Edits to a nanobody modelled against a bacterial DNA repair methyltransferase

An alanine near the end of a helix offered both a methyl group and an accessible backbone at this site on a bacterial methylated-DNA--protein-cysteine methyltransferase. The binder was a nanobody (VHH), numbered sequentially along its chain rather than by an antibody scheme. All structures and outcomes here were model predictions, and experiments might show different effects.

Target sequence: MNSDWLAICATVEAIPRGRVASYGQVAELAGLPGRARLVGRVLSHLPPGSEVPWQRVVNARGEISLPDDAGARQRRLLEREGVSFSASGKIDMRRFGVLA

Starting nanobody: QVQLVESGGGLVQAGGSLRLSCAASGRTSSIQVYGWFRQAPGKERESVAAIYVRGGRTHYADSVKGRFTISRDNSKNTVYLQMNSLKPEDTAVYYCAAAGLLGLLTPESFDYWGQGTQVTVSS

Co-folded model of the target and the binder:
Amino acid sequence: MNSDWLAICATVEAIPRGRVASYGQVAELAGLPGRARLVGRVLSHLPPGSEVPWQRVVNARGEISLPDDAGARQRRLLEREGVSFSASGKIDMRRFGVLA
Amino acid sequence: QVQLVESGGGLVQAGGSLRLSCAASGRTSSIQVYGWFRQAPGKERESVAAIYVRGGRTHYADSVKGRFTISRDNSKNTVYLQMNSLKPEDTAVYYCAAAGLLGLLTPESFDYWGQGTQVTVSS
Repeated sequence: MNSDWLAICATVEAIPRGRVASYGQVAELAGLPGRARLVGRVLSHLPPGSEVPWQRVVNARGEISLPDDAGARQRRLLEREGVSFSASGKIDMRRFGVLA
Repeated sequence: QVQLVESGGGLVQAGGSLRLSCAASGRTSSIQVYGWFRQAPGKERESVAAIYVRGGRTHYADSVKGRFTISRDNSKNTVYLQMNSLKPEDTAVYYCAAAGLLGLLTPESFDYWGQGTQVTVSS
């Protein structure tokens, strides 16, 4: 449990400013293939003041999964980092992702 | 702060094989991904293969899939590129590279570079 938590946080911390990764990519890059739901759980339970850049994690379609105010906040954070969204609210994962 | 030294290049006939090595030294604990890039004369440096330190995920350029294999020996801080079924179009200087952040697999994303090793594939 603690080692999985640390691996996920370290992986997310390695996502550069202005880049995004999907929950599944984070799981795979953390050495936990197939554990995308665990990634979501870890990021949703980060303590207040955490420096882990949770905003840089989106779903595989390049969409923000968080509802309402939380989703709007994530979008604003990403836009401040230079990430752009299409009219349908999707991020171009070929342009802004962590893999070519 | 991180030094990369390539070896294993040389002249080989088409259809042959070579194994490149990249010895990493210095503050390697911060490295998240190693890559092999190549540059032919008059062309831009291009990604060939990458290996992620955590989890060992690999990525390959379409032009080398099924022929090249990247691997890593953690105990020796060494990254390898096994190149099989070599073609004349594989002729290039091959570079080892490393990055501390997870970006796109482009030269701009990599912080550390070796000096390169020449691979020449004759027809």

That alanine, target A14, lay against binder Q32 of CDR1 and L101 and L102 of CDR3, with a backbone hydrogen bond to L102. L101 also met target P16, and binder L104 met target R19 and L99. In CDR2, Y52 rested on target L29 and L99, R54 on target A7 and A30, and R57 on target E28, L29 and L99, forming a salt bridge with E28. Each design was made from the best so far, called the working design, and compared with it. Edits always refer to the binder.

The first design, G100S+L104I in CDR3, was predicted to bind more tightly and became the working design. G100 had made no steady contact, whereas serine grazed target A14. Isoleucine at 104 lost leucine's contact with target L99 and only brushed R19. Serine and the branched isoleucine may have restrained the loop, but the contacts did not explain the gain or separate the edits.

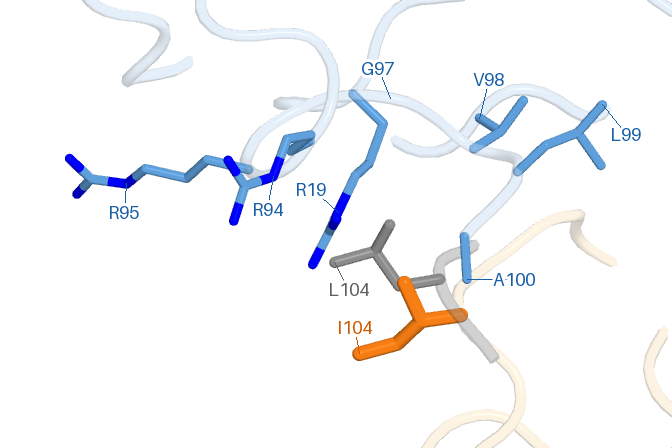
L104I near target R19, V98 and L99, with the old side chain gray, the new one orange and target residues blue. Here and below, any dashes link polar atoms that lie close in one sampled model; the text goes by what most predictions agree on, which may be fewer bonds.

L102K+I104Q gave a far poorer predicted binder, which could not be placed reliably. L102 had lain against target A14 and V98, while I104 only skimmed R19. Putting a charge on that nonpolar patch was plausibly costly, although the glutamine may have contributed.

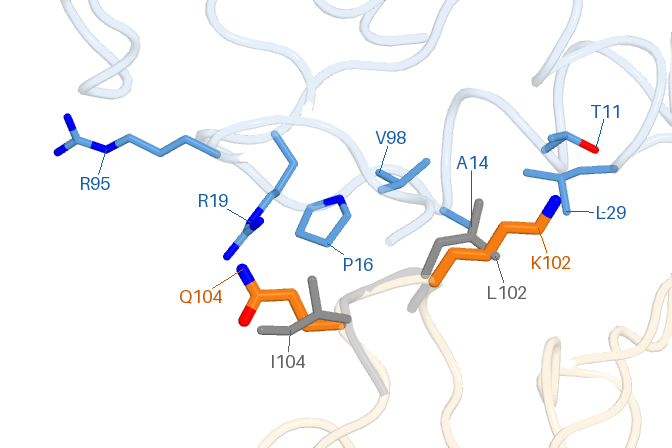
L102K+I104Q laid onto the earlier pose, near target A14, R19 and V98.

Y52I, in CDR2, was predicted to destabilize the complex greatly, leaving no dependable binding arrangement. The tyrosine had spanned target L29 and L99. Isoleucine is also hydrophobic, so this single edit suggested that the ring's reach or flat shape mattered.

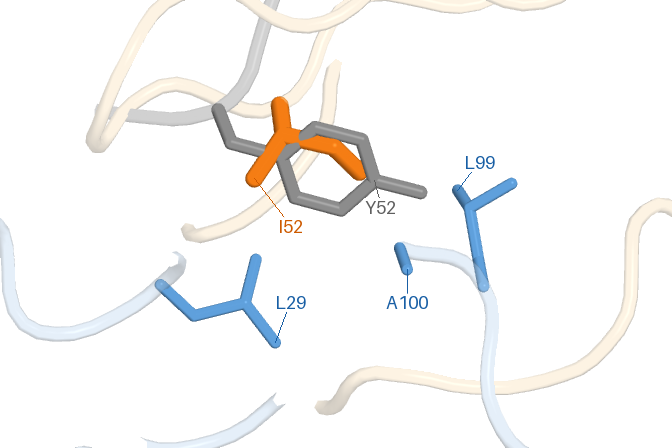
Y52I beside target L29, L99 and A100.

With G55D+L102G, the nanobody was predicted to bind much more weakly, and its position became uncertain. Glycine at 102 removed the side chain that had covered target A14 and V98. G55 in CDR2 had lightly touched target E28 and G31, so aspartate there may have added charge repulsion.

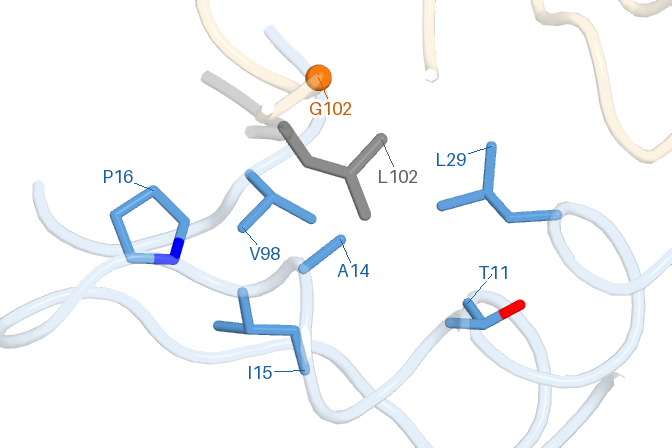
L102G laid onto the earlier pose, near target A14, L29 and V98.

G55H+L101P was far inferior by the score and yielded no trustworthy pose. Histidine added a ring where glycine had lain close to target E28 and G31. Proline replaced a leucine resting on target A14 and could have distorted the adjacent backbone hydrogen bond. Either edit might have been responsible.

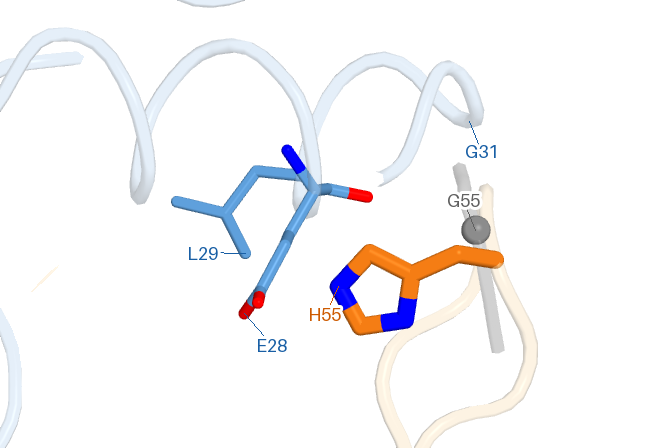
G55H beside target E28, L29 and G31.

The CDR2 pair R54S+G55D made a much poorer predicted binder, with no settled placement. Serine was probably too short to replace the arginine's contact with target A30. The pair also removed a positive charge and added a negative one near target E28, a likely electrostatic penalty.

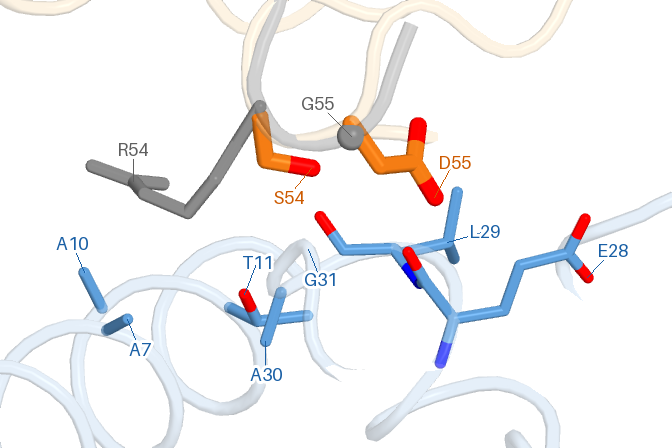
R54S+G55D laid onto the earlier pose, near target A7, E28 and A30.

S109D, in CDR3, was predicted to stabilize the complex and was carried forward. Neither serine nor aspartate touched the target steadily. Elsewhere, binder H59 and L105 gained contact with target A100, and binder L102 with target L29. The effect therefore appeared indirect, perhaps through the way CDR3 was held.

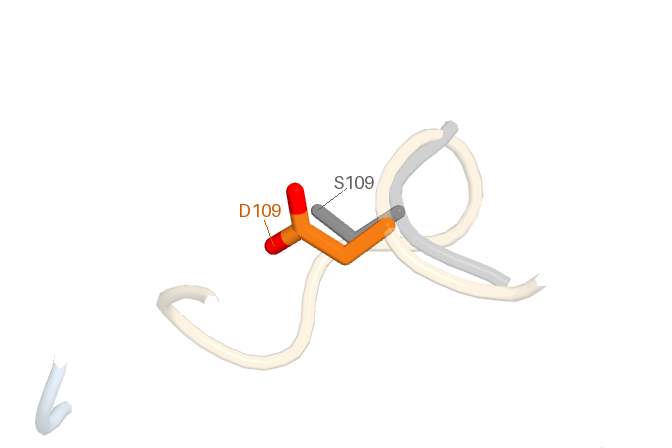
S109D, with no target residue close enough to be drawn.

R57I+L101Y was predicted to weaken binding severely, and the model found no convincing arrangement. R57 had paired with target E28 and leaned on L99, and isoleucine could not supply its charge. Tyrosine may also have been too bulky for the place L101 occupied against target A14 and P16.

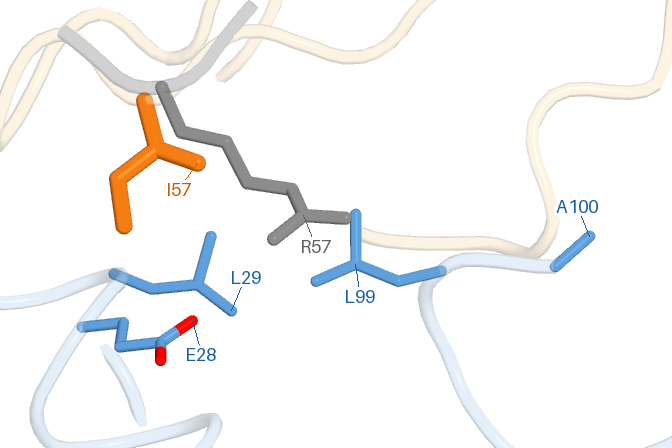
R57I beside target E28, L29 and L99.

The reversion I104L was inferior by the score. Isoleucine had by now settled against target V98; leucine kept that contact and added R19. Binder Y52 and R57 exchanged their packing against target L99 for hydrogen bonds to the backbones of target L99 and A100, respectively. R57 also came to rest on target A100, while binder H59 left it. The new contacts evidently did not repay the lost packing, and isoleucine was retained.

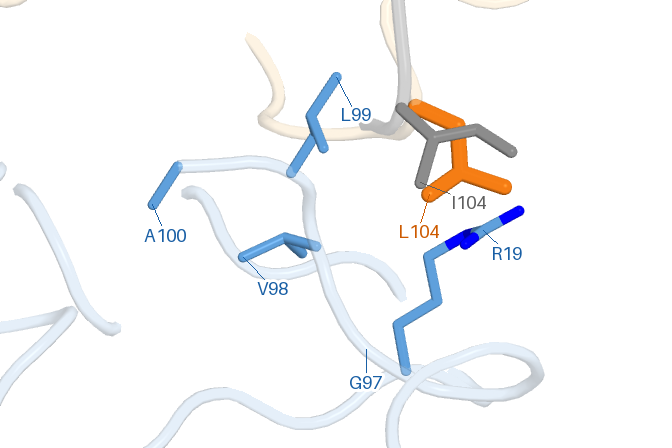
I104L among target R19, V98 and L99.

For L102K+G103S, the prediction was much weaker binding, without a credible pose. Lysine again replaced the leucine, now surrounded by target A14, L29 and V98, a poor setting for a charge. Serine added a side chain where G103 had skimmed target V98 and L99, and may have crowded the loop.

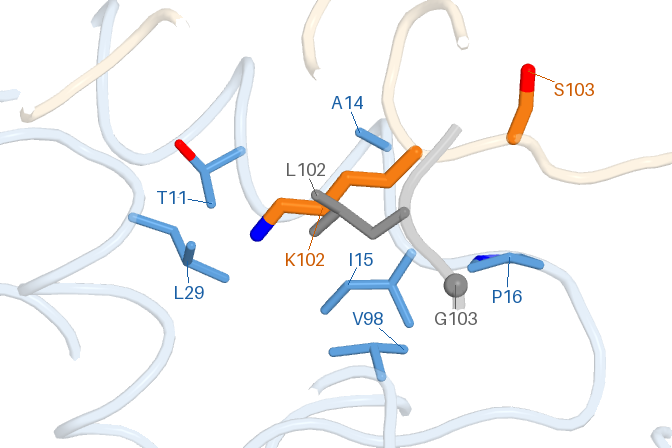
L102K+G103S laid onto the earlier pose, near target A14, L29 and V98.

L105F, in CDR3, produced a poorer predicted binder. Leucine had contacted target A100, but phenylalanine lay against L99 instead. Binder I104 gained target R19, while binder L102 lost target L29, suggesting that the larger ring shifted the loop unfavorably.

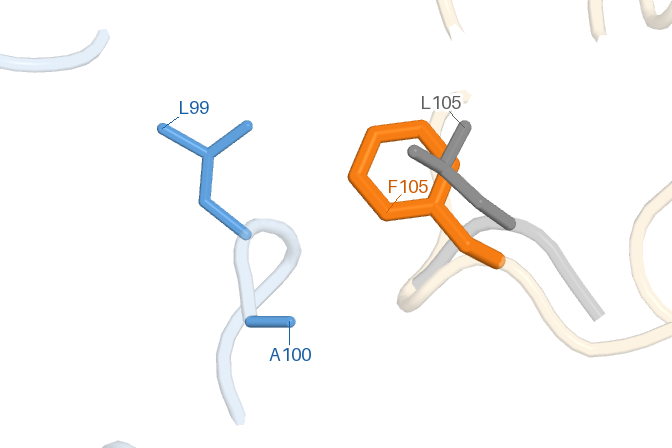
L105F beside target L99 and A100.

R57S+L101R was predicted to destabilize the complex substantially. Serine lost the salt bridge to target E28 and the contact with L99, only grazing E28 and L29. Arginine at 101 made slight contact with target A14 and P16, nonpolar residues that leucine had covered well. Binder H59 and L105 both left target A100, and a new backbone hydrogen bond from binder G103 to target L99 did not compensate.

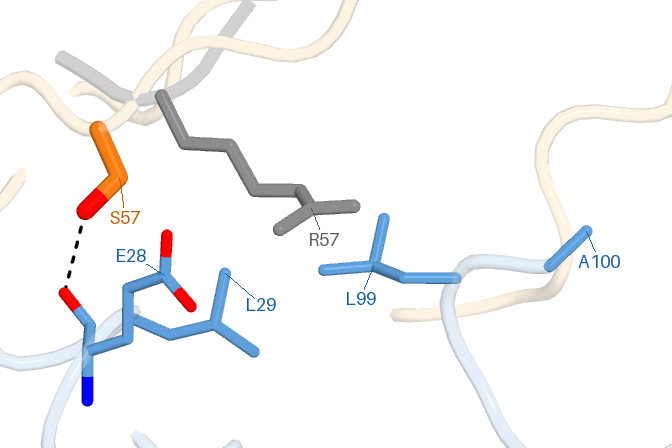
R57S near target E28, L29 and L99.

A nanobody carrying L101I+I104L was predicted to bind more weakly. Isoleucine at 101 kept target P16 but lost A14, while leucine at 104 again added target R19 to V98. Because I104L had already been unfavorable alone, the cost of L101I remained unclear.

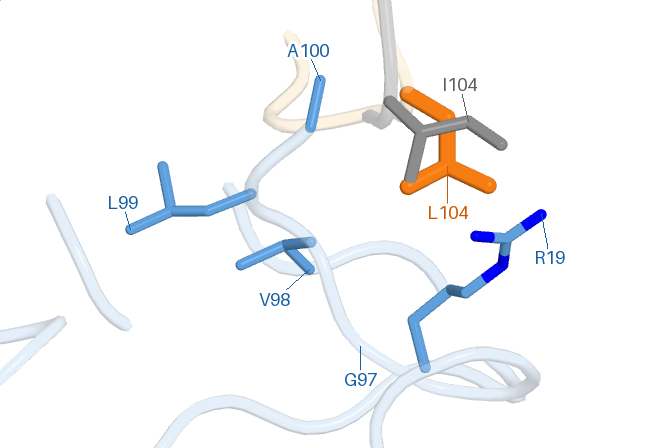
I104L near target R19, V98 and A100.

Q32P+G55S was superior by the score and became the working design. Proline preserved glutamine's contact with target A14 and may have stiffened CDR1. Serine rested against target L29, where glycine had only brushed E28 and G31. A small neutral residue may have fitted better at 55 than aspartate or histidine, but none of these was tried alone.

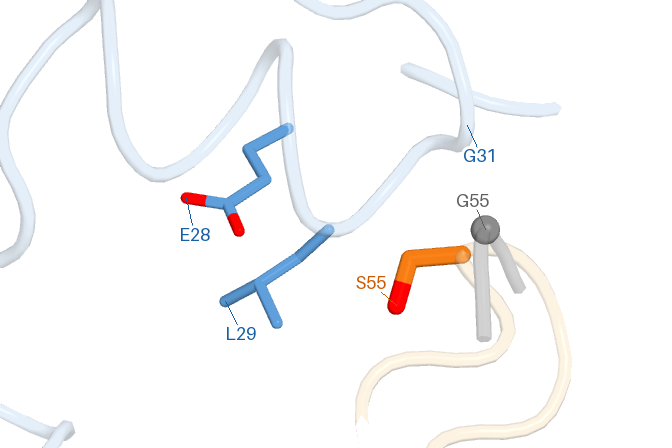
G55S beside target E28, L29 and G31.

The CDR3 pair S100I+G103N gave a far poorer predicted binder whose pose was unresolved. S100 had lightly touched target A14, and G103 target V98. Both replacements were larger and may not have fitted, and asparagine may also have disfavored a turn accessible to glycine.

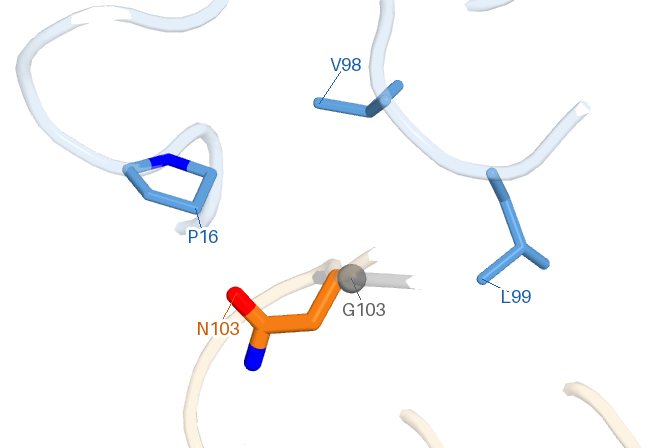
G103N near target P16, V98 and L99.

R57L alone was predicted to bind far more weakly. The salt bridge with target E28 disappeared, and leucine made only glancing contact with E28 and L29. Binder H59 gained contact with target L99, and binder G103 a backbone hydrogen bond to it, without recovering the loss. This isolated edit pointed to a need for arginine's charge or long polar reach.

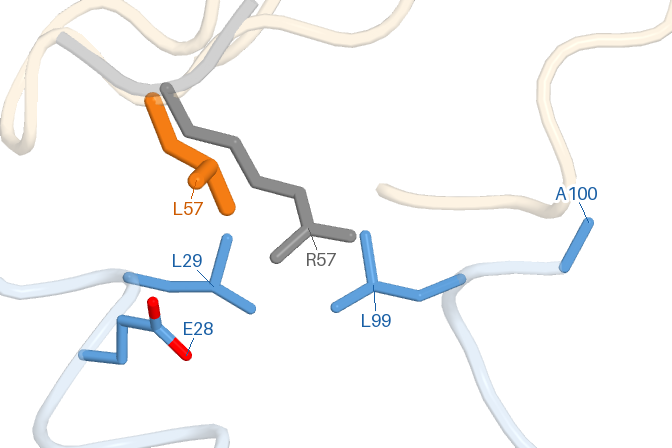
R57L beside target E28, L29 and L99.

R54S+R57L ranked far inferior by the score, and no reliable placement emerged. Beyond removing the arginine paired with target E28, it shortened the side chain lying across target A7 and A30. R57L had been very costly by itself, so the share due to R54S could not be judged.

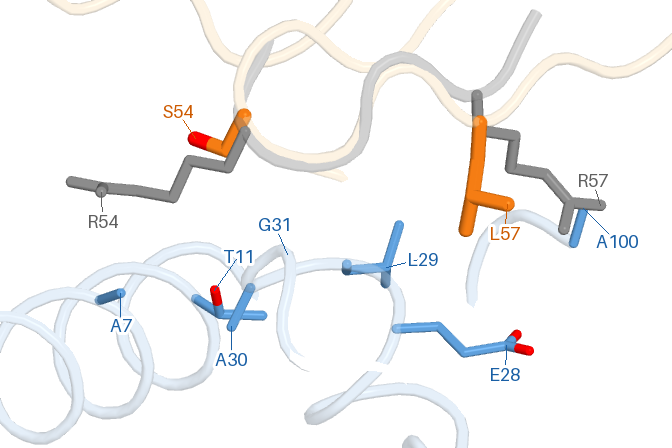
R54S+R57L near target A7, E28 and A30.

R54Y+L102F was predicted to bind more tightly and was kept. Tyrosine retained target A7 and A30 and added A10. Phenylalanine preserved the backbone hydrogen bond to target A14 and the contacts with A14, L29 and V98, while extending to T11 and A100. Binder G103 gained a backbone hydrogen bond to target L99, and binder I104 came against that leucine as binder Y52 left it. R57 gave up its salt bridge with target E28 and hydrogen-bonded to the backbone of target A100. The rings probably covered the largely nonpolar surface more fully, though neither edit was isolated.

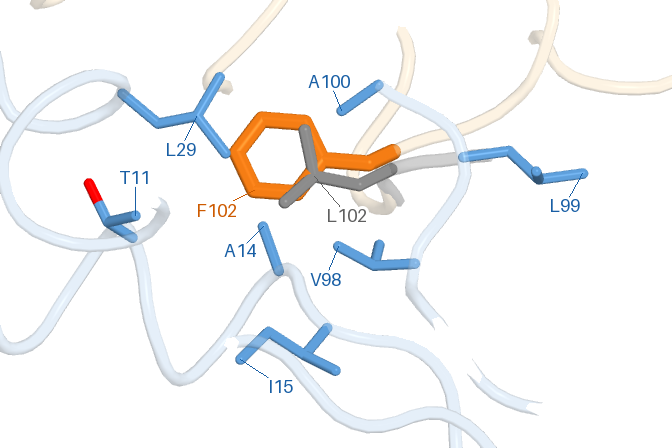
L102F among target T11, A14, L29, V98 and A100.

This design was the best overall, combining Q32P+R54Y+G55S+G100S+L102F+L104I+S109D. It was a far better predicted binder than the starting nanobody, and its interface was modelled with confidence.

Final nanobody: QVQLVESGGGLVQAGGSLRLSCAASGRTSSIPVYGWFRQAPGKERESVAAIYVYSGRTHYADSVKGRFTISRDNSKNTVYLQMNSLKPEDTAVYYCAAASLFGILTPEDFDYWGQGTQVTVSS

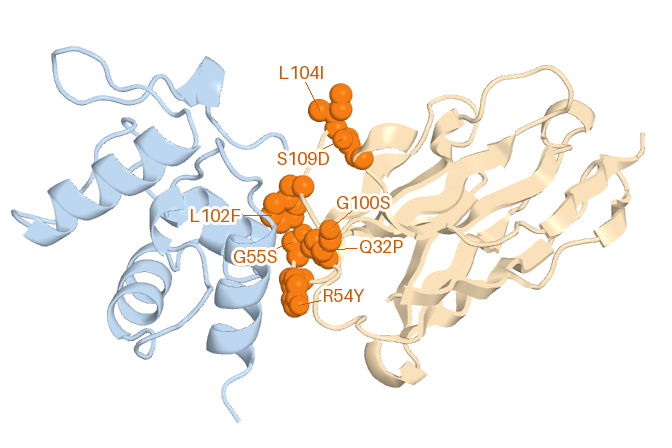
The whole final complex, with the target pale blue, the binder pale orange and side chains that differ from the start as orange spheres.

The predictions favored broad nonpolar coverage of this target, secured by backbone hydrogen bonds to target A14 and L99. Binder position 102 was central and suited a large hydrophobic residue, flanked by leucine at 101 against target A14 and P16 and glycine at 103. Isoleucine was preferred to leucine at 104, and leucine to phenylalanine at 105. In CDR2, the predictions favored tyrosine at 52 against target L29 and arginine at 57, whose partner could be either target E28 or the backbone of A100. Tyrosine at 54 over target A7, A10 and A30, serine at 55 and proline at 32 belonged to favorable pairs, while aspartate at 109 helped without steady contact.

The clearest edits to avoid were the replacement of Y52 or R57 with an aliphatic residue. On the less certain evidence of paired edits, the predictions also disfavored lysine or glycine at 102, departures from leucine at 101, any side chain at 103, isoleucine at 100, serine at 54, and aspartate or histidine at 55.